A protein surface that mixes exposed hydrophobic side chains, free backbone groups and charges of both signs asks several things of a binder at once: it must cover the nonpolar area, find partners for the polar groups it buries, and accommodate the neighbouring charges. The site examined here, on a Roadblock/LAMTOR2 domain-containing protein from an unclassified Polaromonas, posed this problem to a 63-residue minibinder. All structures and effects described below were predicted by modelling and, although plausible, have not been verified by experiment.

Target sequence: MASDEFRAAWARLNEDCPQVQGAVLATREGLLLSASGCLQDEVSAASAADLAERVEQNLSLMVSTQCSELLIWAAPSVWYLTRLAVPCVLMVCATPACRTGALRLAGQNVARQLSQLLVQAELSAREERDCPAP

Starting binder sequence: NEVEKRAAELMDKIIAVYIKILELRRRIEAGEDSAEAREELARLKAEYRKVQKEYLKFMKENQ

The two are predicted to dock like this:
Amino acid sequence: MASDEFRAAWARLNEDCPQVQGAVLATREGLLLSASGCLQDEVSAASAADLAERVEQNLSLMVSTQCSELLIWAAPSVWYLTRLAVPCVLMVCATPACRTGALRLAGQNVARQLSQLLVQAELSAREERDCPAP
Amino acid sequence: NEVEKRAAELMDKIIAVYIKILELRRRIEAGEDSAEAREELARLKAEYRKVQKEYLKFMKENQ
């Protein structure tokens, strides 16, 4: 069940970095897929997607590169944003007591886990279409 | 547990609509970009928001 897997991913994020206060998984369009803690709202999902898009657009004007992750210090919080292997973004909010290396690693691990979940969901849906039930 | 079953059903609906949006977006990016395709994308986004709001309401009411 996808809901169990989202819940497990959020639990792992907090185990890896106890200072995390919330996280949001948003589609490229800014639609909320799943969230935890203080970021369980549509505004957070839209904001995460917009931020990722604006940073990518601005950096592409200056350098020939892709921006895959962001770390933001905005007292009283630290934010981590990363893209997934699917067209989604993860944004995480933590207290400044966390070590930013630990936040980054925890966020990368969860992003990989969420990417695998969504890739598997897409593959399962494709198999249903290509192999109709008897 | 009925609350867990209903939450899972709503999340499965959200994922199903997400996959439809993803597949349509890929077709548009591959050149199947028409007024009809963009209208369908808007319809799917509206459906997604409707199901997501239902899910959030259900979770809030069962906390």
């Amino acid at each position: 069940m996808a809901s169990d897997e989202f819940r497990a991913a959020w639990a792992r994020l907090n185990e890896d970095c106890p200072q995390v206060q919330g996280a949001v998984l948003a589609t490229r369009e800014g639609l909320l897929l799943s969230a935890s803690g203080c970021l369980q709202d549509e505004v957070s999902a839209a904001s995460a997607a917009d931020l990722a898009e604006r940073v990518e657009q601005n950096l592409s004007l200056m350098v020939s590169t892709q921006c895959s992750e962001l770390l933001i210090w905005a007292a009283p919080s630290v934010w981590y944003l990363t893209r997934l292997a699917v067209p989604c973004v993860l944004m995480v909010c933590a207290t400044p007591a966390c070590r930013t290396g630990a936040l980054r690693l925890a966020g990368q691990n969860v992003a990989r886990q969420l990417s695998q979940l969504l890739v598997q969901a897409e593959l399962s849906a494709r198999e249903e279409r290509d192999c109709p039930a008897p | 547990n009925e609350v867990e079953k209903r939450a899972a059903e709503l999340m499965d609906k959200i994922i199903a609509v997400y996959i439809k949006i993803l597949e349509l977006r890929r077709r548009i990016e591959a050149g199947e970009d028409s007024a009809e395709a963009r209208e369908e994308l808007a319809r799917l986004k509206a459906e997604y928001r409707k199901v997501q709001k239902e899910y959030l309401k259900f979770m809030k009411e069962n906390q």

The binder initially engaged the target with two helices. On helix 1, M11 and I15 lay against target F6, Y18 sat among target T27, L33, C88 and L118, and R25 and R26 formed salt bridges with target E29 and E122, respectively. On helix 2, Y48 and Q52 hydrogen-bonded to the backbone of L32 in a target loop. Each step introduced mutations into the current lead, meaning the best binder up to that point.

## Step 1: Y18M

Y18M, in helix 1, was predicted to be strongly deleterious. The tyrosine had packed against target T27, L33, C88 and L118, and with methionine the binder could no longer be placed reliably. A slender, flexible side chain probably could not fill this pocket as an aromatic ring did.

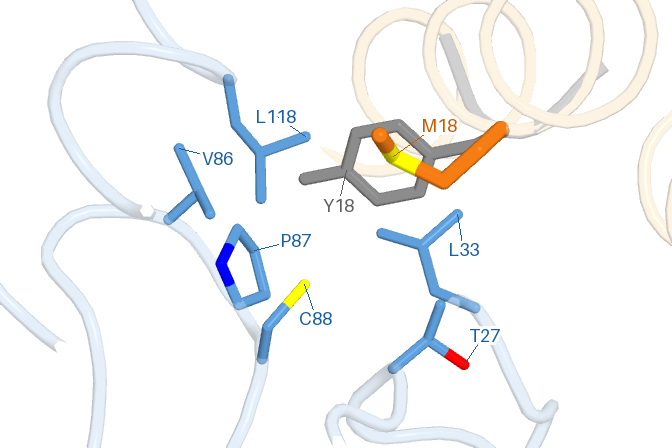
Y18M beside target T27, L33, C88 and L118, with the old side chain in gray, the new one in orange and target residues in blue. The close-ups each come from a single predicted structure, whose polar contacts are dashed; some don't hold up in repeat predictions, and the text doesn't count them.

## Step 2: R25W/R49V/Q52G

The prediction for R25W/R49V/Q52G was also strongly deleterious, with no dependable binding geometry. The mutations removed the charge paired with target E29, shortened a side chain resting on target L31, and deleted the amide bonded to the backbone of target L32. Glycine may also have weakened helix 2, but these effects could not be separated.

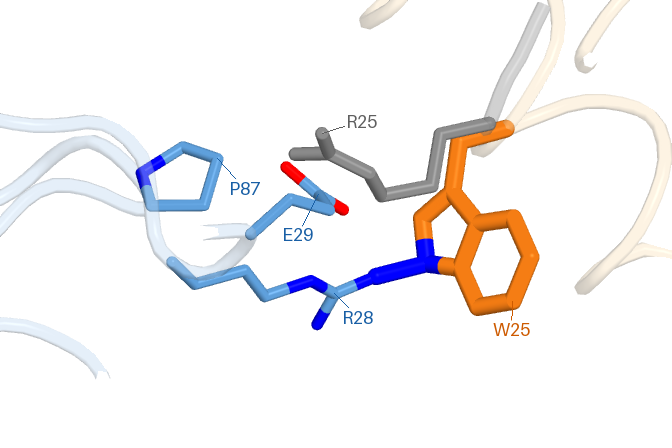
R25W with target R28, E29 and P87.

## Step 3: L22E

L22E was predicted to be deleterious. This helix 1 leucine had rested against target P87 and E122, whereas glutamate gave up that packing and brought a negative charge close to target E29. Lost nonpolar contact and repulsion probably outweighed new packing elsewhere on target L33 and S34.

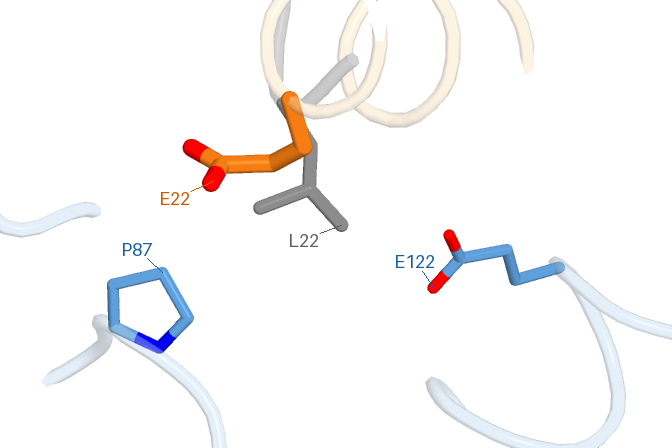
L22E beside target P87 and E122.

## Step 4: R25V

A deleterious effect was predicted for R25V. Valine made no persistent contact, ending both the salt bridge to target E29 and the unfavourable proximity to target R28. The attraction therefore seemed to have been worth more than the repulsion cost.

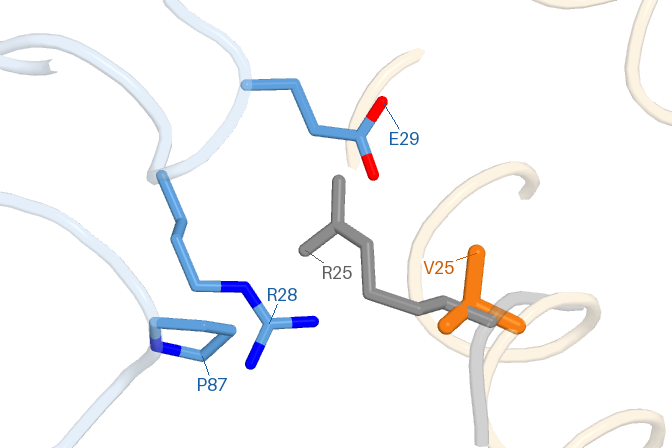
R25V near target R28, E29 and P87.

## Step 5: I21E/R25H/L56F

Together, I21E/R25H/L56F were predicted to be deleterious. On helix 1, H25 lost the salt bridge to target E29, while E21 placed a like charge near that same residue. On helix 2, F56 reached beyond target L32 to D41 and E42. Poorer electrostatics may have outweighed this broader packing, although the pose also shifted.

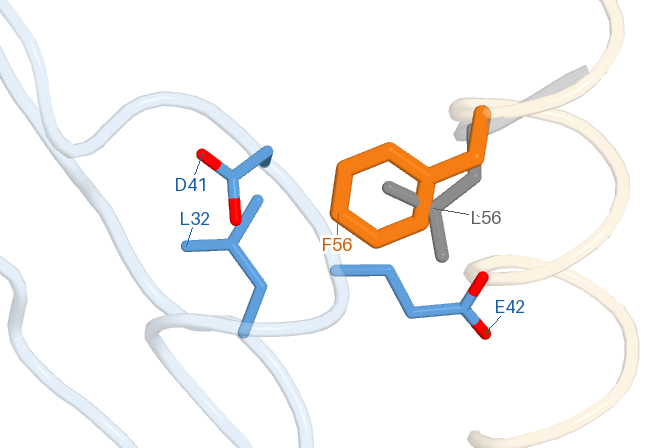
L56F with target L32, D41 and E42, the old binder superimposed on the new pose.

## Step 6: Y48V

Y48V, in helix 2, was predicted to be deleterious. Valine still touched target L31 but lost both the packing on target L32 and the hydrogen bond to its backbone. The position appeared to need a side chain long and polar enough to make that bond.

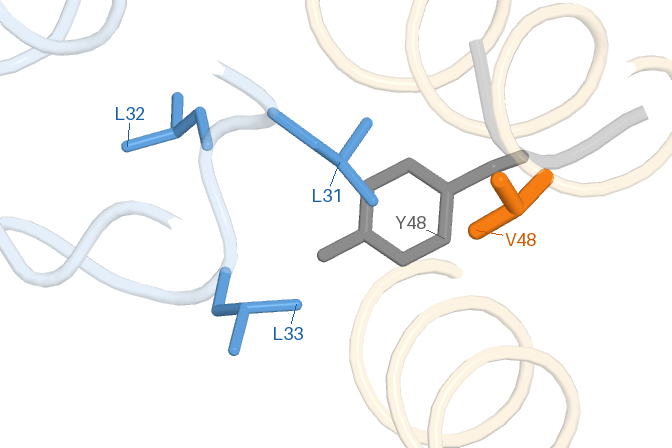
Y48V alongside target L31, L32 and L33.

## Step 7: I19Y/R49W/Q52Y

For I19Y/R49W/Q52Y, the predicted effect was strongly deleterious. Binder I19 had contacted target A121, E122 and A125, while binder R49 and Q52 had lain along target L31 and L32. Three large aromatic groups may have crowded the interface, but no reliable complex emerged to show this.

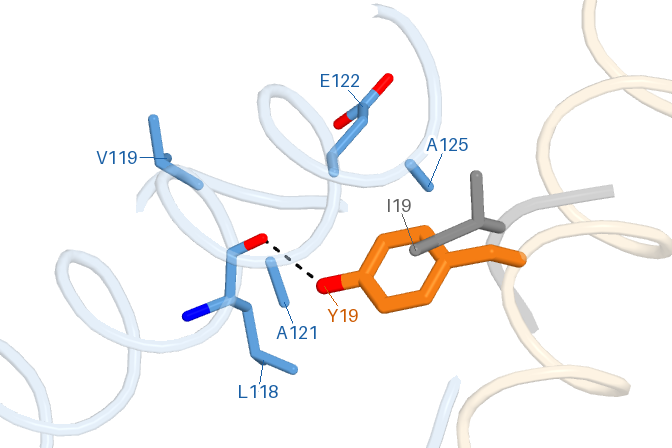
I19Y with target L118, V119, A121, E122 and A125.

## Step 8: Y18F/Y48H/K60R

Y18F/Y48H/K60R was predicted to be beneficial and replaced the starting design as the current lead. Binder F18 kept the tyrosine's packing partners, suggesting that the hydroxyl was dispensable. Binder H48 preserved the hydrogen bond to the backbone of target L32, and binder R60 made no lasting contact. Contacts near the target's N-terminus also rearranged, and no single mutation could be credited.

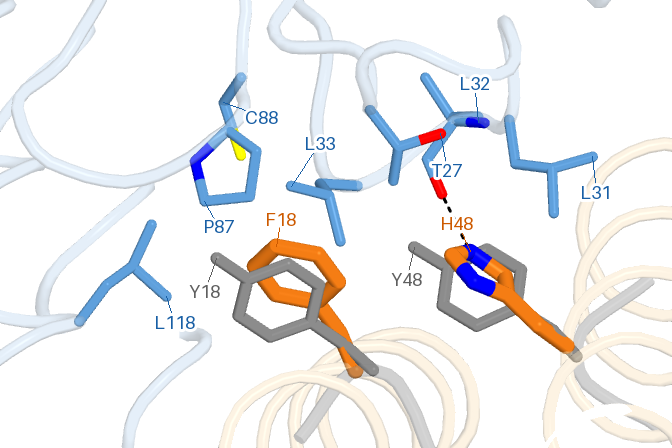
Y18F and Y48H among target T27, L31, L32, L33, C88 and L118.

## Step 9: Q52E

Against the new lead, Q52E was predicted to be deleterious. Glutamate retained its modelled contacts with target L32 but lost packing on target L31 and a hydrogen bond to target E42. An amide can donate a hydrogen bond to a carboxylate whereas another carboxylate cannot, which probably explained the preference.

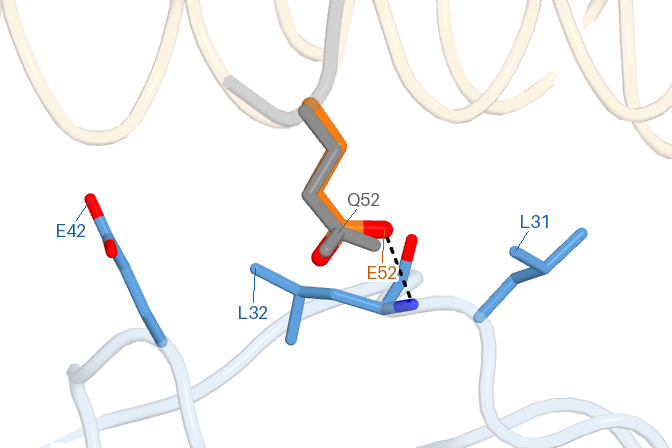
Q52E beside target L31, L32 and E42.

## Step 10: I14T/L22R/H48T

A strongly deleterious outcome was predicted for I14T/L22R/H48T, and the binder's position became uncertain. In the current lead, I14 covered target L33, L22 lay on target V86, P87 and E122, and H48 bonded to the target backbone. Making two hydrophobic positions polar while shortening the third side chain plausibly weakened the hold of both helices.

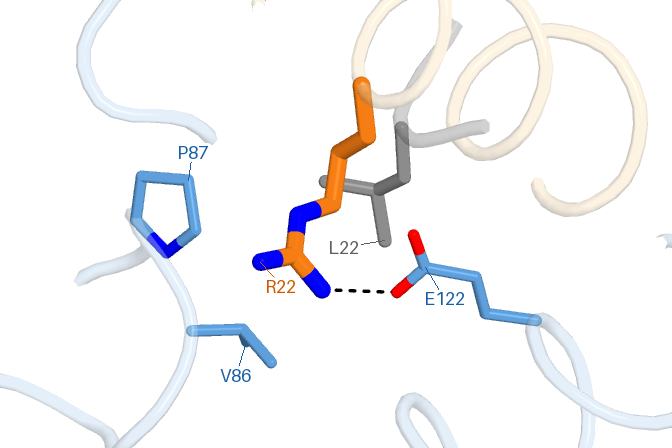
L22R with target V86, P87 and E122.

## Step 11: I14F/R26E/Y55H

I14F/R26E/Y55H was likewise predicted to be strongly deleterious, yielding no well-defined complex. The charge reversal replaced the salt-bridge partner of target E122 with another acid. The other mutations enlarged the side chain over target L33 and removed a tyrosine that had contacted target L32 and Q40, so any of the three could have contributed.

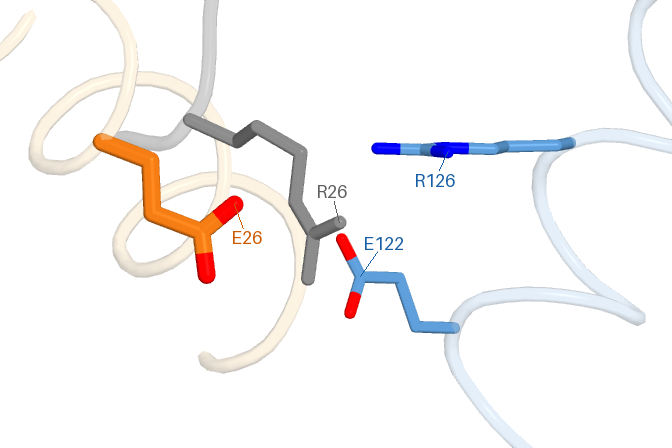
R26E near target E122 and R126.

## Step 12: I14T/K20Y/R27K

The helix 1 mutations I14T/K20Y/R27K were predicted to be strongly deleterious. Binder T14 still touched target L33, binder Y20 gained packing on target R129, and binder K27 avoided a repulsion from that arginine. Binder L22 did lose contact with target V86 and E122, but the contacts did not readily explain so large a decline.

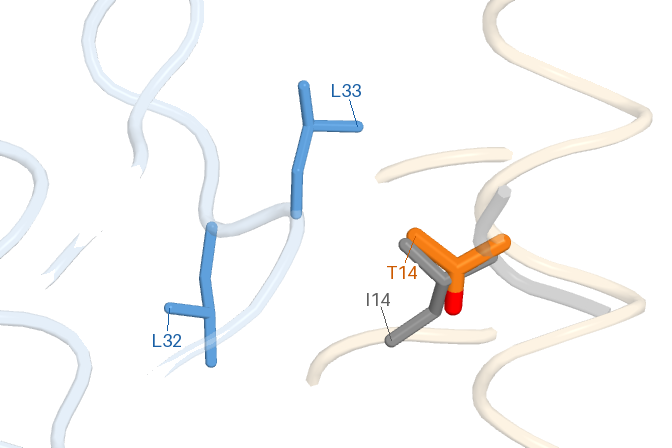
I14T next to target L32 and L33.

## Step 13: I19F/H48I

With I19F/H48I, the prediction was again strongly deleterious, and no trustworthy pose was obtained. Isoleucine could not reproduce the histidine's side-chain hydrogen bond to target L32, and phenylalanine may have been too bulky against target L118, A121 and E122. Both explanations agreed with earlier steps, although neither was isolated here.

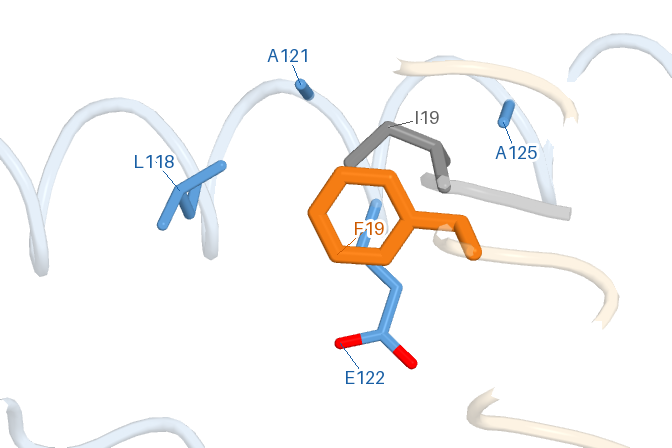
I19F with target L118, A121, E122 and A125.

## Step 14: M11H

M11H alone was predicted to be beneficial and was carried forward. The helix 1 methionine had simply rested on target L33 and S34. Histidine packed against target S3 and F6 and formed hydrogen bonds to target S3 and the backbone of target L33. The gain probably arose because one ring could offer both a flat packing face and polar partners.

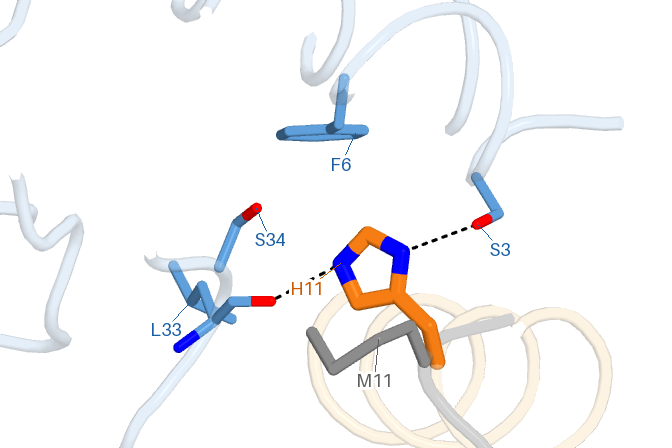
M11H among target S3, F6, L33 and S34.

## Step 15: D12N/R25K/R49K

A beneficial effect was predicted for D12N/R25K/R49K, which became the current lead. Binder N12 kept a hydrogen bond to the backbone of target S3, and binder K49 stayed on target L31. Binder K25 retained the salt bridge to target E29 without the close approach to target R28. That relief may have helped, as may new packing of binder H11 on target S34 and binder F18 on target V86, but the contributions were unresolved.

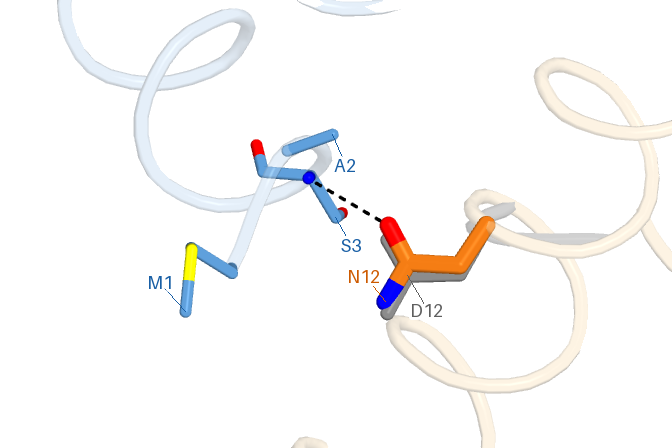
D12N beside target M1, A2 and S3.

## Step 16: E23P

E23P was predicted to be neutral and was not retained. The glutamate had paired with target R129 while lying close to target E122, and proline only grazed the latter. Losing an attraction and a repulsion together may have cancelled out, although proline would ordinarily be a risk within a helix.

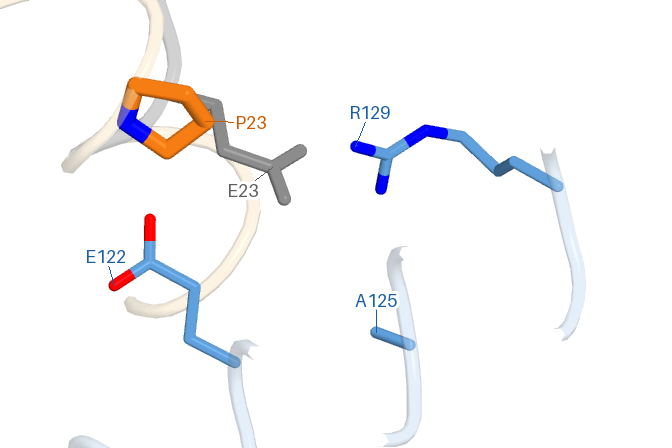
E23P with target E122, A125 and R129.

## Step 17: K45E/Y55K

In helix 2, K45E/Y55K was predicted to be deleterious. Neither new side chain held a stable contact, so a salt bridge to target E29 and packing on target L32 disappeared. Binder H11 also lost its hydrogen bonds to target S3 and L33, suggesting a disturbance that spread beyond the mutated positions.

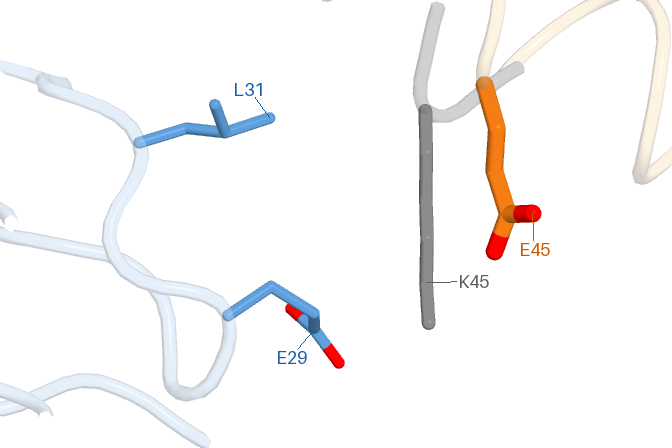
K45E near target E29 and L31.

## Step 18: V17I/K45L

The pair V17I/K45L was predicted to be beneficial and joined the current lead. Binder L45 packed on target E29 without a salt bridge, while binder I17 remained out of steady contact. Elsewhere, binder K53 reached target E42 and binder Q52 lost packing on target L32. These contacts did not clearly explain the gain, which may have reflected better helix stability or internal packing.

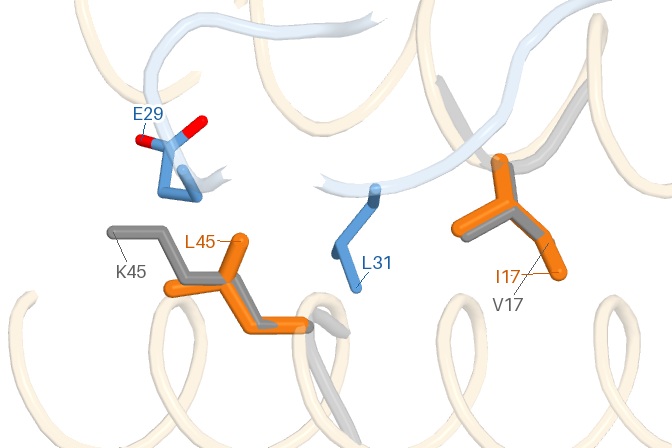
K45L and V17I, shown with target E29 and L31.

## Step 19: K49T

For K49T, the predicted effect was neutral, leaving the current lead unchanged. Threonine only brushed target L31, and binder K53 lost its contact with target E42. Neither interaction therefore seemed to contribute much.

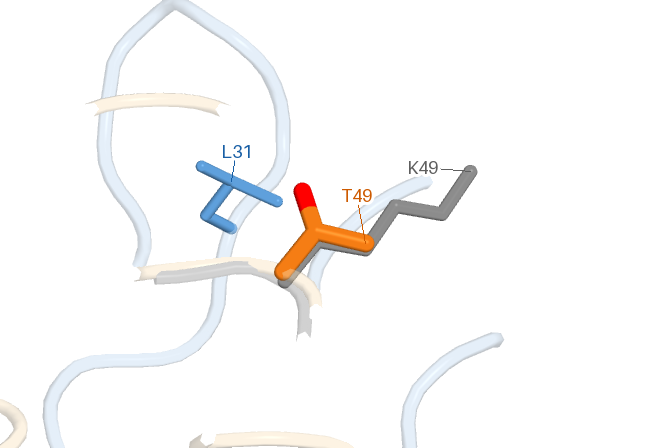
K49T beside target L31.

## The resulting design and the preferences of the site

The best design was the one from step 18, carrying M11H/D12N/V17I/Y18F/R25K/K45L/Y48H/R49K/K60R. It was predicted to be far better than the starting binder, and its interface was modelled with confidence.

Final binder sequence: NEVEKRAAELHNKIIAIFIKILELKRRIEAGEDSAEAREELARLLAEHKKVQKEYLKFMRENQ

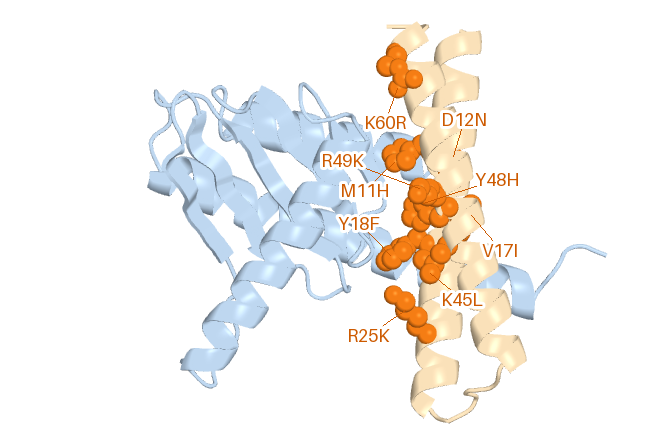
The final complex, with the target in pale blue, the binder in pale orange and side chains that differ from the start as orange spheres.

On binder helix 1, the predictions favoured an aromatic ring at position 18, seated among target T27, L33, V86, C88 and L118 and flanked by aliphatic side chains at binder positions 14, 15, 19 and 22. At one end of this patch they favoured histidine at position 11, which combined packing with hydrogen bonds. At the other they favoured positive charges at positions 25 and 26, facing target E29 and E122, with the evidence more direct for position 25.

On binder helix 2, they favoured side chains that could lie along target L31 and hydrogen-bond to the backbone of target L32: histidine or tyrosine at position 48 and glutamine at position 52. Positions 23 and 49 were more tolerant, and position 45 did not require a charge.

Single mutations argued against methionine at binder position 18, glutamate at 22 or 52, and valine at 25 or 48. Aromatic residues at 19, replacements for isoleucine at 14 or tyrosine at 55, and acids at 21, 26 or 45 were also disfavoured, though less certainly, because they were tested only alongside other mutations.